# Reading a Nanobody Interface, Swap by Swap

## The surface and the starting design

The surface this binder covers has two parts: a stretch of helix where small and greasy side chains sit among charged ones, and the neighboring edge of a strand. It belongs to an antibiotic biosynthesis monooxygenase from Pseudomonadota, and the binder is a nanobody, a single antibody domain that reaches its target mainly through three loops, CDR1, CDR2 and CDR3. Every structure here is computed, and each verdict on binding is judged from how the modelled interface looks; nothing was measured.

Target sequence: MVKVIAVLTAQEGHEEKLFEALKSVIEPTRAEPGCFHYDLYRDPKTPTRFVFDEAWESAEHLAAHARSAHLTAMREATKDILASREVFVLDRAS

Starting design: QVQLVESGGGLVRPGGSLRLSCAASGSISSMLFMGWYRQAPGKQRELVARIFINGTIDYADSVKGRFTISRDNAKNAVYLQMNSLKPEDTAVYYCNALDLNVPDGDYWGQGTQVTVSS

Co-folded model of the target and the binder:
Amino acid sequence: MVKVIAVLTAQEGHEEKLFEALKSVIEPTRAEPGCFHYDLYRDPKTPTRFVFDEAWESAEHLAAHARSAHLTAMREATKDILASREVFVLDRAS
Amino acid sequence: QVQLVESGGGLVRPGGSLRLSCAASGSISSMLFMGWYRQAPGKQRELVARIFINGTIDYADSVKGRFTISRDNAKNAVYLQMNSLKPEDTAVYYCNALDLNVPDGDYWGQGTQVTVSS
Repeated sequence: MVKVIAVLTAQEGHEEKLFEALKSVIEPTRAEPGCFHYDLYRDPKTPTRFVFDEAWESAEHLAAHARSAHLTAMREATKDILASREVFVLDRAS
Repeated sequence: QVQLVESGGGLVRPGGSLRLSCAASGSISSMLFMGWYRQAPGKQRELVARIFINGTIDYADSVKGRFTISRDNAKNAVYLQMNSLKPEDTAVYYCNALDLNVPDGDYWGQGTQVTVSS
């Protein structure tokens, strides 16, 4: 199992546009082989901050996700409204 | 943003060895994976070997036991040791790295030719 935490920060004023784009990949991603879960969170104290909490069966499944049509389209659609992206690919420690 | 430059290609006889190197212009420590793809004339580009950030290595079945991938984060480099080369290994070999932290983070080198011929 490969754990992923992705933190995406919208440019100020673009929070709702980013939110809609991020929501659009949830259902297609959950349907991918090896997707255990794919959950989107918003930070109520920092409205520009969004977090994906993900778990994948293997690194190979995560690599296929990273190159999927829906994720590729979302990255292209959001590149001008995203202030930052930080992706943590983690091993389970407990 | 990151540039990948391959080296070490060339002409070799069947059964010979080559070592490919891929030098990155920046840090590779956060790349989800780095690896090698190849493309023979008239064929689609195919995975040869890749090493993931967690150390998992993925080899194409056709190269298992003959090729070995390694990475050196301190040198920002990835290597492919190719032993027992066959004519079927003739292709342009491309270095590839994927950085999930940037939107245009799927990086490709310009390729190095490997020719295995008697």

Numbering simply counts along each chain as shown. On the target, the helical part includes Ala59, Glu60, Leu62, Ala63, Ala66, Arg67 and Arg75, and the strand part Arg85, Glu86, Val87 and Val89. In the starting model, target Arg67 is a hub: binder Asp106 forms a salt bridge with it, Asn96 and Tyr37 hydrogen-bond to it, and Phe33 lies against it. Binder Leu32 and Phe52 cover the greasy helix positions, while Leu100 and Asn101 reach Val87 on the strand.

Each trial changes the working design, the best version so far. A swap is always in the binder, and is kept only if the prediction improves.

## CDR3 and CDR2 over helix and strand

What happens if Asp106, in CDR3, loses its charge but keeps nearly the same size, as D106N? The swap is predicted to impair binding severely, so the starting design remains the working design. Asp106 makes a salt bridge with target Arg67; Asn106 is not placed with any certainty. A likely reason is that neutral asparagine cannot pair with the arginine's positive charge.

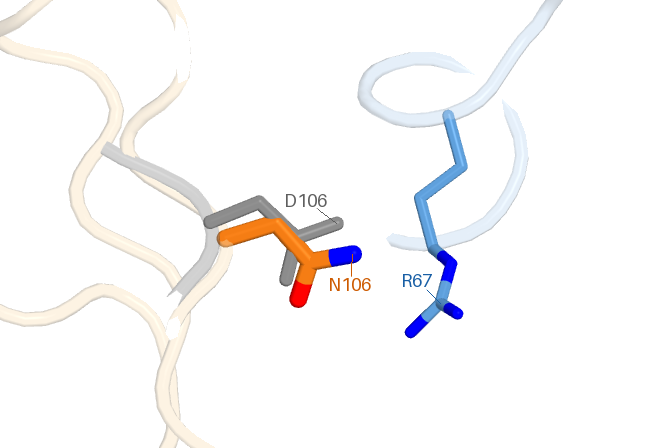
Close-up of D106N, with the old side chain in gray, the new one in orange and the target's Arg67 in blue. In every panel, a dashed line is a polar contact in that particular model; the description keeps to bonds found in a majority of the models.

Can two small changes in different loops, N54D in CDR2 and V102A in CDR3, help together? The pair is predicted to improve binding, and both swaps enter the working design. Residue 54 trades faint contacts with target Val2 and Asp91 for an equally faint one with Ala59. Residue 102 gains a hydrogen bond from its own backbone to target Arg85, perhaps because alanine is less bulky. Leu100 now also meets Leu62, though Ile53 and Pro103 lose contacts with Val89 and Lys79. The trial cannot say which swap matters more.

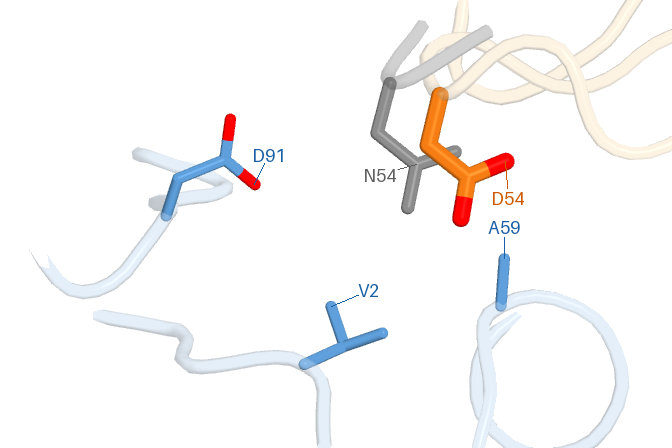
Close-up of N54D, with the target's Val2, Ala59 and Asp91.

Would a bigger greasy side chain at position 100 in CDR3, L100F, cover more of the target? It does, yet it scores below the working design, which stays unchanged. Leu100 touches target Leu62 and Val87; Phe100 keeps both, adds His65, Ala66, Leu71 and Arg75, and gains a backbone hydrogen bond to Arg75. The contacts alone do not explain the loss, though the ring may simply be too large to fit well.

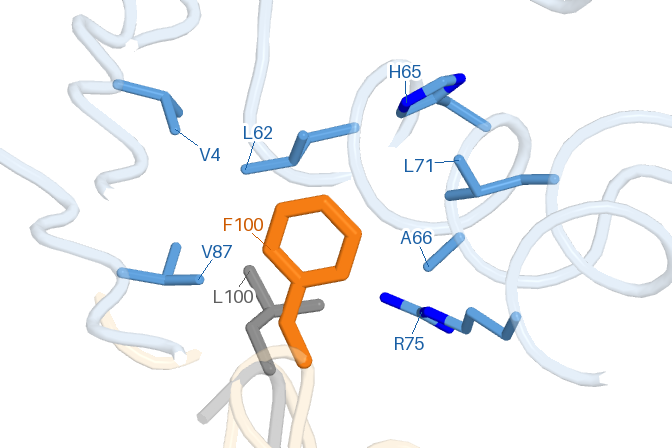
Close-up of L100F, with target residues including Leu62, Ala66, Arg75 and Val87.

What about replacing a compact proline with a long, flexible side chain in the same loop, P103M? The prediction hardly moves, and the working design keeps its proline. Pro103 only grazes target Arg85, whereas Met103 lies against both Leu82 and Arg85. The added contact earns no predicted gain, perhaps because it sits at a spot that contributes little.

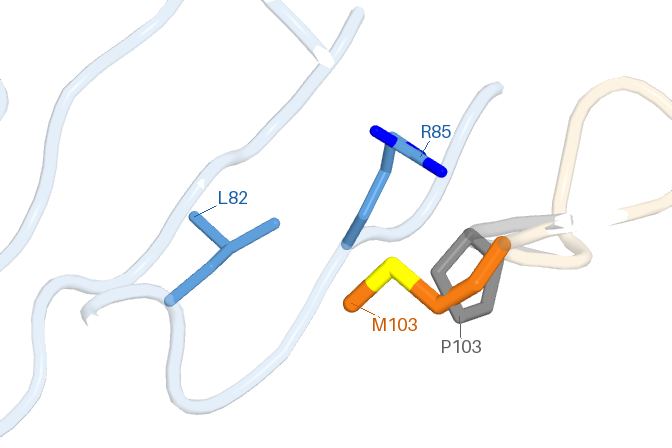
Close-up of P103M, with the target's Leu82 and Arg85.

## Where the three loops meet the target

How does the working design take a larger aromatic in CDR1 and a smaller polar residue in CDR3, F33W with N101S? Together they are predicted to impair binding severely, and neither is kept. Trp33 covers target Ala63 and Arg67 just as Phe33 does. Ser101 keeps the side-chain hydrogen bond to the backbone of Val87 but loses the packing against that residue, possibly because serine is smaller. Since the swaps come together, the blame cannot be divided.

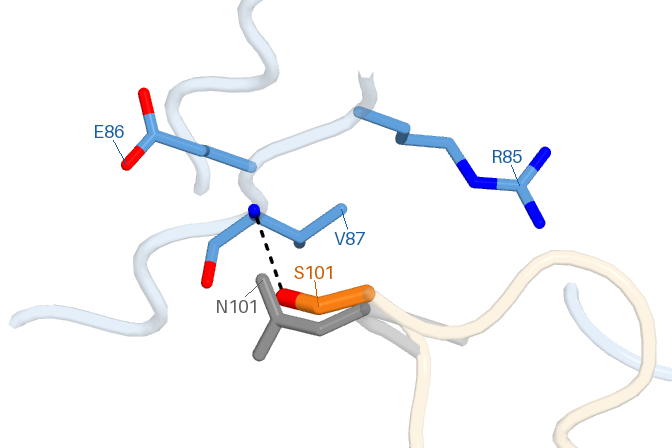
Close-up of N101S, with the target's Arg85, Glu86 and Val87.

Can CDR2 accept a charge in place of an aromatic ring while CDR3 takes on a ring, F52D with L100F? This pair falls far below the working design, which is left as it was. Phe52 lies over target Ala59, Glu60 and Ala63, and Leu100 over Leu62 and Val87; neither replacement is placed reliably. L100F already scores lower alone, though less severely. The extra damage may come from setting an acid where a greasy ring covered alanines, close to acidic Glu60.

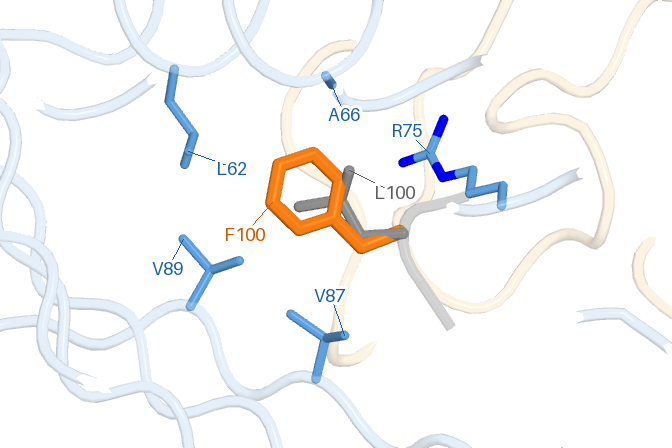
Close-up of L100F from the paired trial, with target residues including Leu62, Arg75 and Val87.

If Asn101 in CDR3 becomes greasy and similar in size, as N101L, is the trade worthwhile? It is predicted to weaken binding greatly, so asparagine stays. Asn101 both hydrogen-bonds to the backbone of target Val87 and packs against it. Leu101 still packs there, and on Leu8 and Arg85, but has no hydrogen bond. Ile53, Leu98 and Leu100 even gain greasy contacts, so the missing polar link is the likelier culprit.

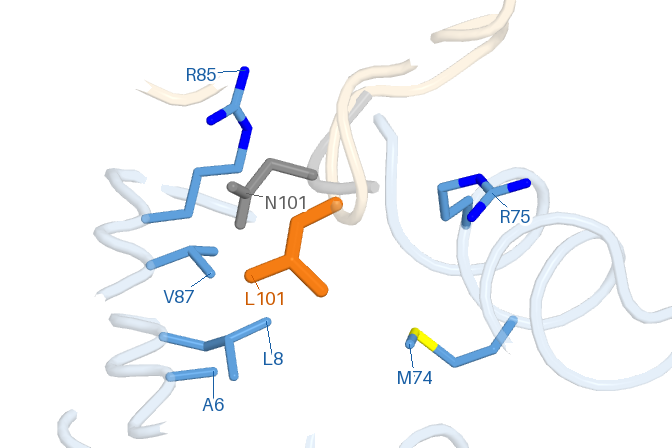
Close-up of N101L, the old binder laid onto the new pose, with target residues including Leu8, Arg85 and Val87.

What if the ring at position 33 in CDR1 gives way to an acid, F33D? The swap is predicted to improve binding, and Asp33 joins the working design. Phe33 rests on target Ala63 and Arg67; Asp33 instead forms a salt bridge with Arg67, which suits opposite charges. Asp106 loses its own modelled bridge to that arginine, while Ser30 gains a hydrogen bond to the backbone of Val87, and Asp54 and Thr56 settle on Ala59 and Glu60.

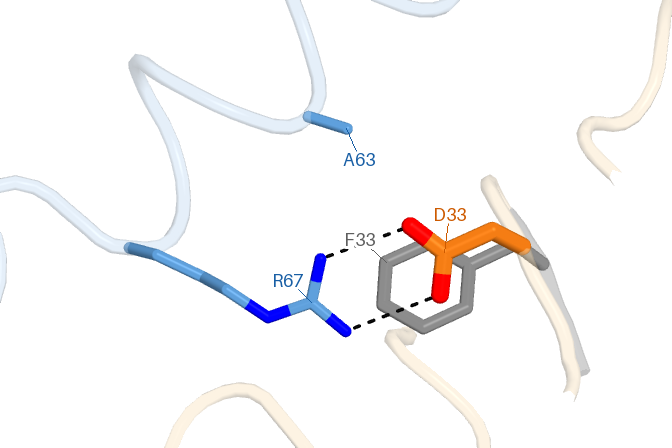
Close-up of F33D, with the target's Ala63 and Arg67.

Can charges in CDR2 be rearranged to match the target, R50E with T56R? On paper they match, but the pair scores below the working design and is dropped. Arg50 sits near target Arg67, like facing like; Glu50 forms a salt bridge with it. Arg56 keeps Thr56's contact with Glu60 and adds a salt bridge. Only Asp54's contact with Ala59 disappears, so the contacts do not account for the result, and the two swaps cannot be separated.

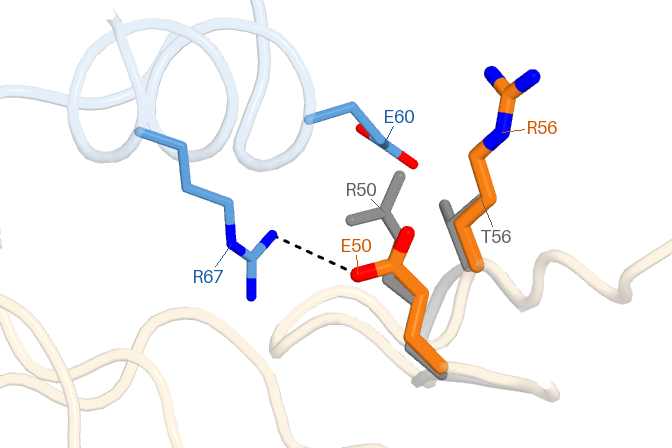
Close-up of R50E and T56R, with the target's Glu60 and Arg67.

## CDR1 and its neighbors

Does position 33 do as well with a greasy side chain that is smaller than the original ring, D33L? No: binding is predicted to be impaired, and Asp33 stays. Its salt bridge with target Arg67 gives way to glancing contacts with Ala63 and Arg67. Arg50 gains a salt bridge with Glu60, but Ser30 loses its hydrogen bond to Val87. Leucine's lack of charge is the plainest explanation.

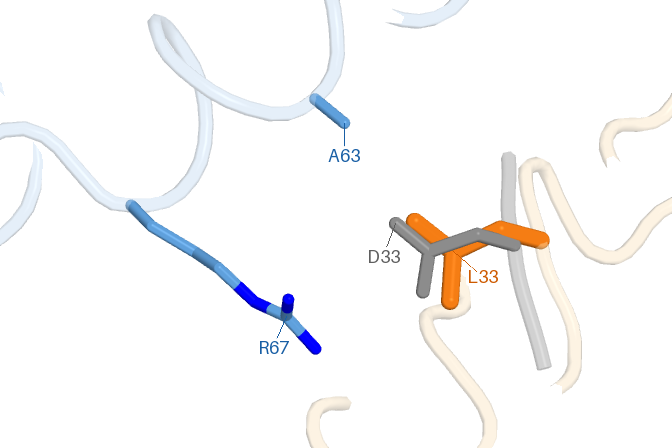
Close-up of D33L, with the target's Ala63 and Arg67.

Does the charge matter at position 104 in CDR3, where D104N removes it? Apparently not much: the swap scores about level with the working design and is not adopted. Both Asp104 and Asn104 merely brush target Arg75. With so little contact either way, the charge probably has little to act on.

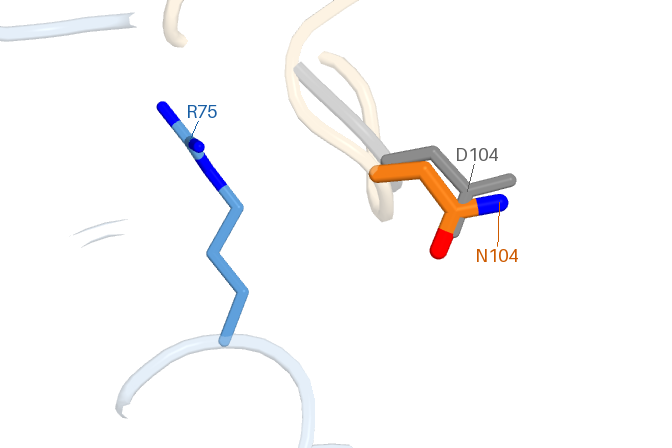
Close-up of D104N, with the target's Arg75.

How does CDR1 respond to a rigid proline at position 32, L32P? The prediction drops far below the working design, and Leu32 is retained. Leu32 nestles against target Leu62, Ala63 and Val89; Pro32 reaches only Leu62. Asp106 regains its salt bridge with Arg67 and Asp54 gains a hydrogen bond to the backbone of Ala59, but neither rescues the score. Proline's smaller side chain probably covers the greasy patch less well.

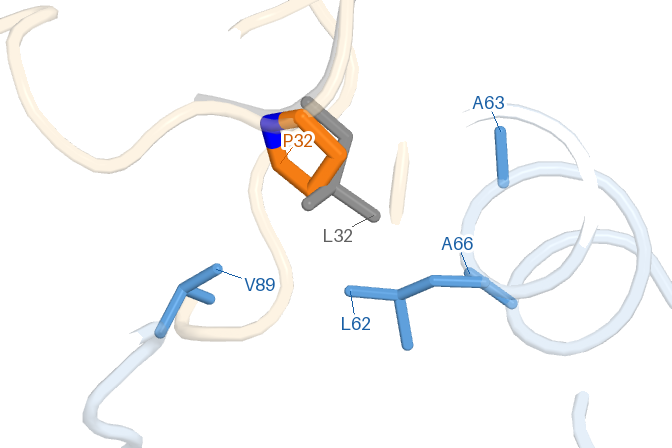
Close-up of L32P, with the target's Leu62, Ala63, Ala66 and Val89.

Could an acid of almost identical size replace the asparagine at position 101, N101D? It is predicted to impair binding, so the working design is unchanged. Asp101 still hydrogen-bonds to the backbone of target Val87 but no longer packs on it. Leu32 gains Ala59 and Asp106 its bridge to Arg67, without compensating. A charged group may be less suited than a neutral amide to lying against greasy valine.

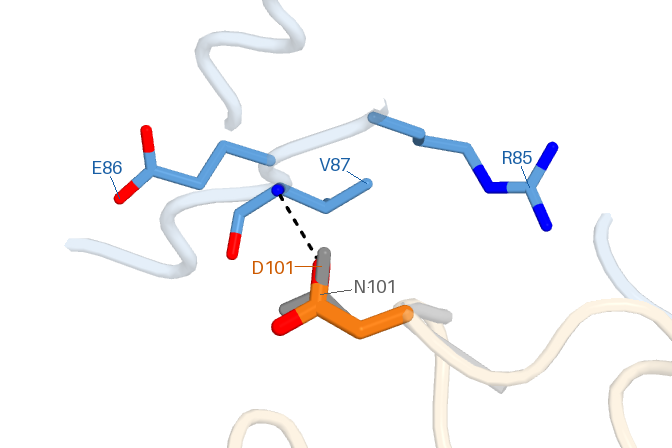
Close-up of N101D, with the target's Arg85, Glu86 and Val87.

What does reversing the charge at position 33 do, D33R? This too scores below the working design, and Asp33 remains. The salt bridge with target Arg67 vanishes, leaving Arg33 a slight touch on Ala63. Ser30 also loses its hydrogen bond to Val87, and Thr56 its contact with Glu60. Two positive charges would be expected to repel, so arginine is a poor partner for Arg67.

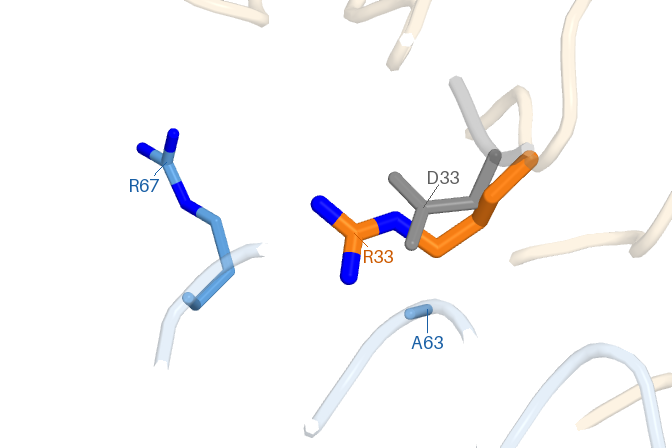
Close-up of D33R, with the target's Ala63 and Arg67.

And a side chain that is both aromatic and polar, D33Y? Binding is again predicted to suffer, and the swap is set aside. Tyr33 packs on target Ala63 and hydrogen-bonds to Arg67, while Asp106 regains its salt bridge there. Ser30 and Phe52, however, lose contacts with Val87 and Ala63. A neutral hydrogen bond seems a weaker answer to Arg67 than a full negative charge.

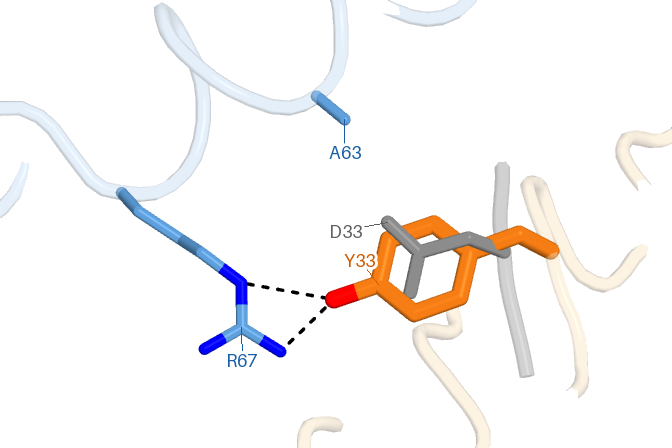
Close-up of D33Y, with the target's Ala63 and Arg67.

## CDR2, the base of CDR1 and CDR3

Would a greasier CDR2 hold the helix better, with D54I and T56F together? The pair is predicted to impair binding severely, and the working design keeps both polar residues. Oddly, the listed contacts survive: residue 54 still lies on target Ala59 and residue 56 on Glu60. They therefore give no explanation, and the swaps cannot be judged one by one.

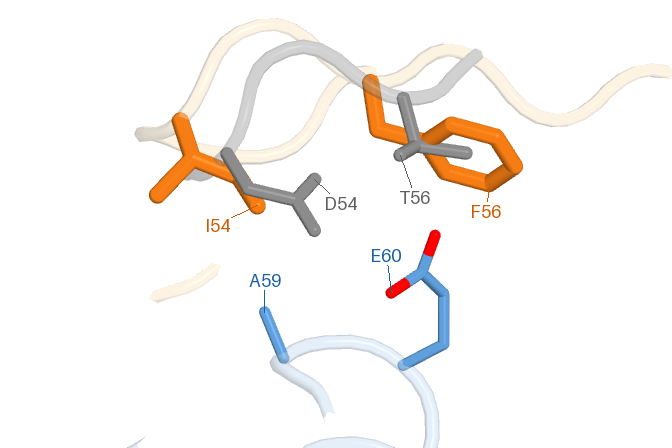
Close-up of D54I and T56F, with the target's Ala59 and Glu60.

Does adding a hydroxyl to the CDR2 ring change the picture when position 33 is greasy, as in D33L with F52Y? The double swap scores below the working design and is not kept. Leu33 again swaps a salt bridge with target Arg67 for faint contacts, and Tyr52 holds Ala59 and Glu60 but lets go of Ala63. D33L scores lower by itself, so lost charge may be enough to explain this; the effect of F52Y remains unknown.

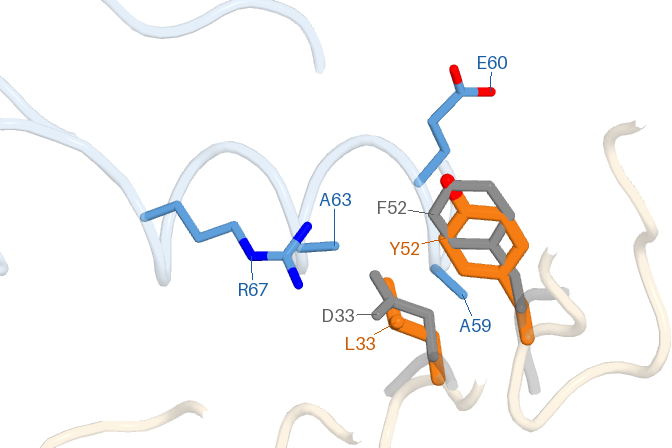
Close-up of D33L and F52Y, with the target's Ala59, Glu60, Ala63 and Arg67.

Can a residue that does not touch the target matter, such as Met34 at the base of CDR1, changed by M34V? It can: the swap is predicted to improve binding, and Val34 enters the working design. Neither side chain has a steady target contact. Elsewhere, Leu32 gains target Ala59 and Asp106 its salt bridge with Arg67, while Ser30, Asp54 and Thr56 lose contacts. An indirect effect of the smaller side chain on the loops is possible, but the mixed contacts do not prove it.

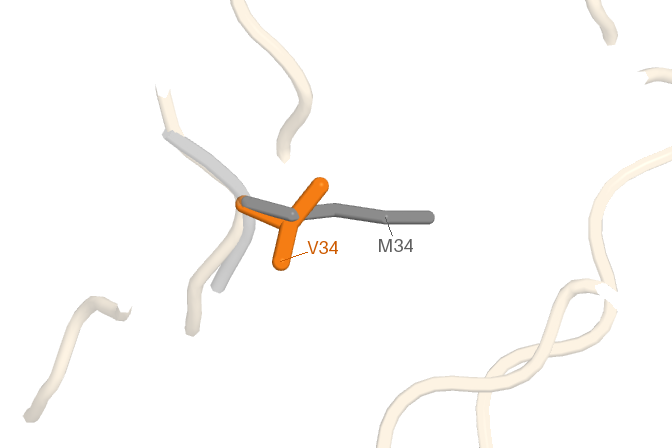
Close-up of M34V, with no target residue near enough to be drawn.

What if CDR3 has one acid reversed and another neutralized, D104R with D106N? The prediction falls far below the working design, which stands as it is. Asp104 only skims target Arg75, while Asp106 holds Arg67 by a salt bridge; neither new side chain is placed dependably. D106N alone did similar harm in the starting design, so losing that charge may be enough, but the part played by D104R is unresolved.

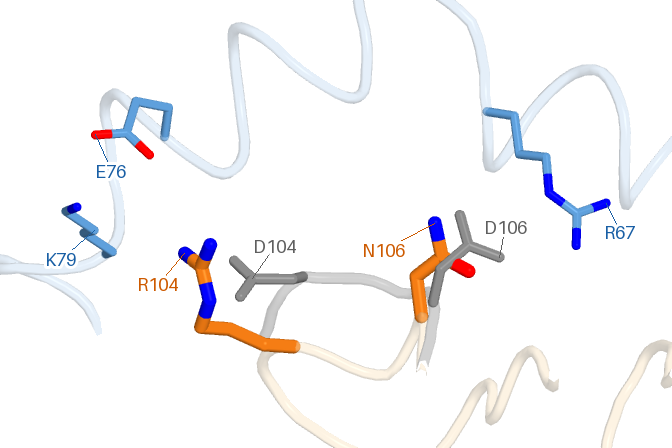
Close-up of D104R and D106N, the variant laid onto the earlier design's pose, with the target's Arg67, Glu76 and Lys79.

## What this target wants from a binder

The trials end with a working design that carries N54D, V102A, F33D and M34V, and it is predicted to bind far better than the start.

Final design: QVQLVESGGGLVRPGGSLRLSCAASGSISSMLDVGWYRQAPGKQRELVARIFIDGTIDYADSVKGRFTISRDNAKNAVYLQMNSLKPEDTAVYYCNALDLNAPDGDYWGQGTQVTVSS

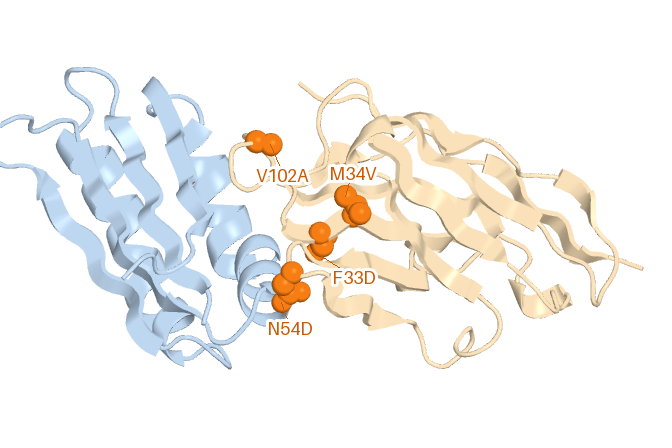
The whole final complex, target in pale blue and binder in pale orange, with the side chains that differ from the start as orange spheres.

The predictions favor negative charge around target Arg67. At binder position 33, aspartate scores above phenylalanine, leucine, arginine and tyrosine. Position 106 also favors aspartate, as asparagine does badly there both alone and in a pair.

Over the helix, they favor greasy side chains of the right size. Leu32 covers Ala59, Leu62 and Ala63, and proline is a poor substitute. Leu100 bridges Leu62 and Val87, where phenylalanine touches more but scores lower. Phe52 covers Ala59 and Ala63, though its replacements were tried only alongside other swaps, so its own weight is uncertain.

At the strand, position 101 favors asparagine, which both hydrogen-bonds to the backbone of Val87 and packs on it. Leucine and aspartate each lose one of those roles and score lower; serine also loses the packing, but was tried only with F33W.

Some lessons stay loose. The gain from N54D and V102A is shared, and the harm from changing positions 50 and 56, or 54 and 56, cannot be assigned to either member of each pair. Positions 103 and 104 appear tolerant of the single swaps tried. Val34 is a reminder that a residue without target contact can still shift a prediction.

What to avoid, then, is neutralizing the acids that face Arg67, enlarging Leu100, or counting contacts as if each one helped: several swaps here gain contacts and still score lower.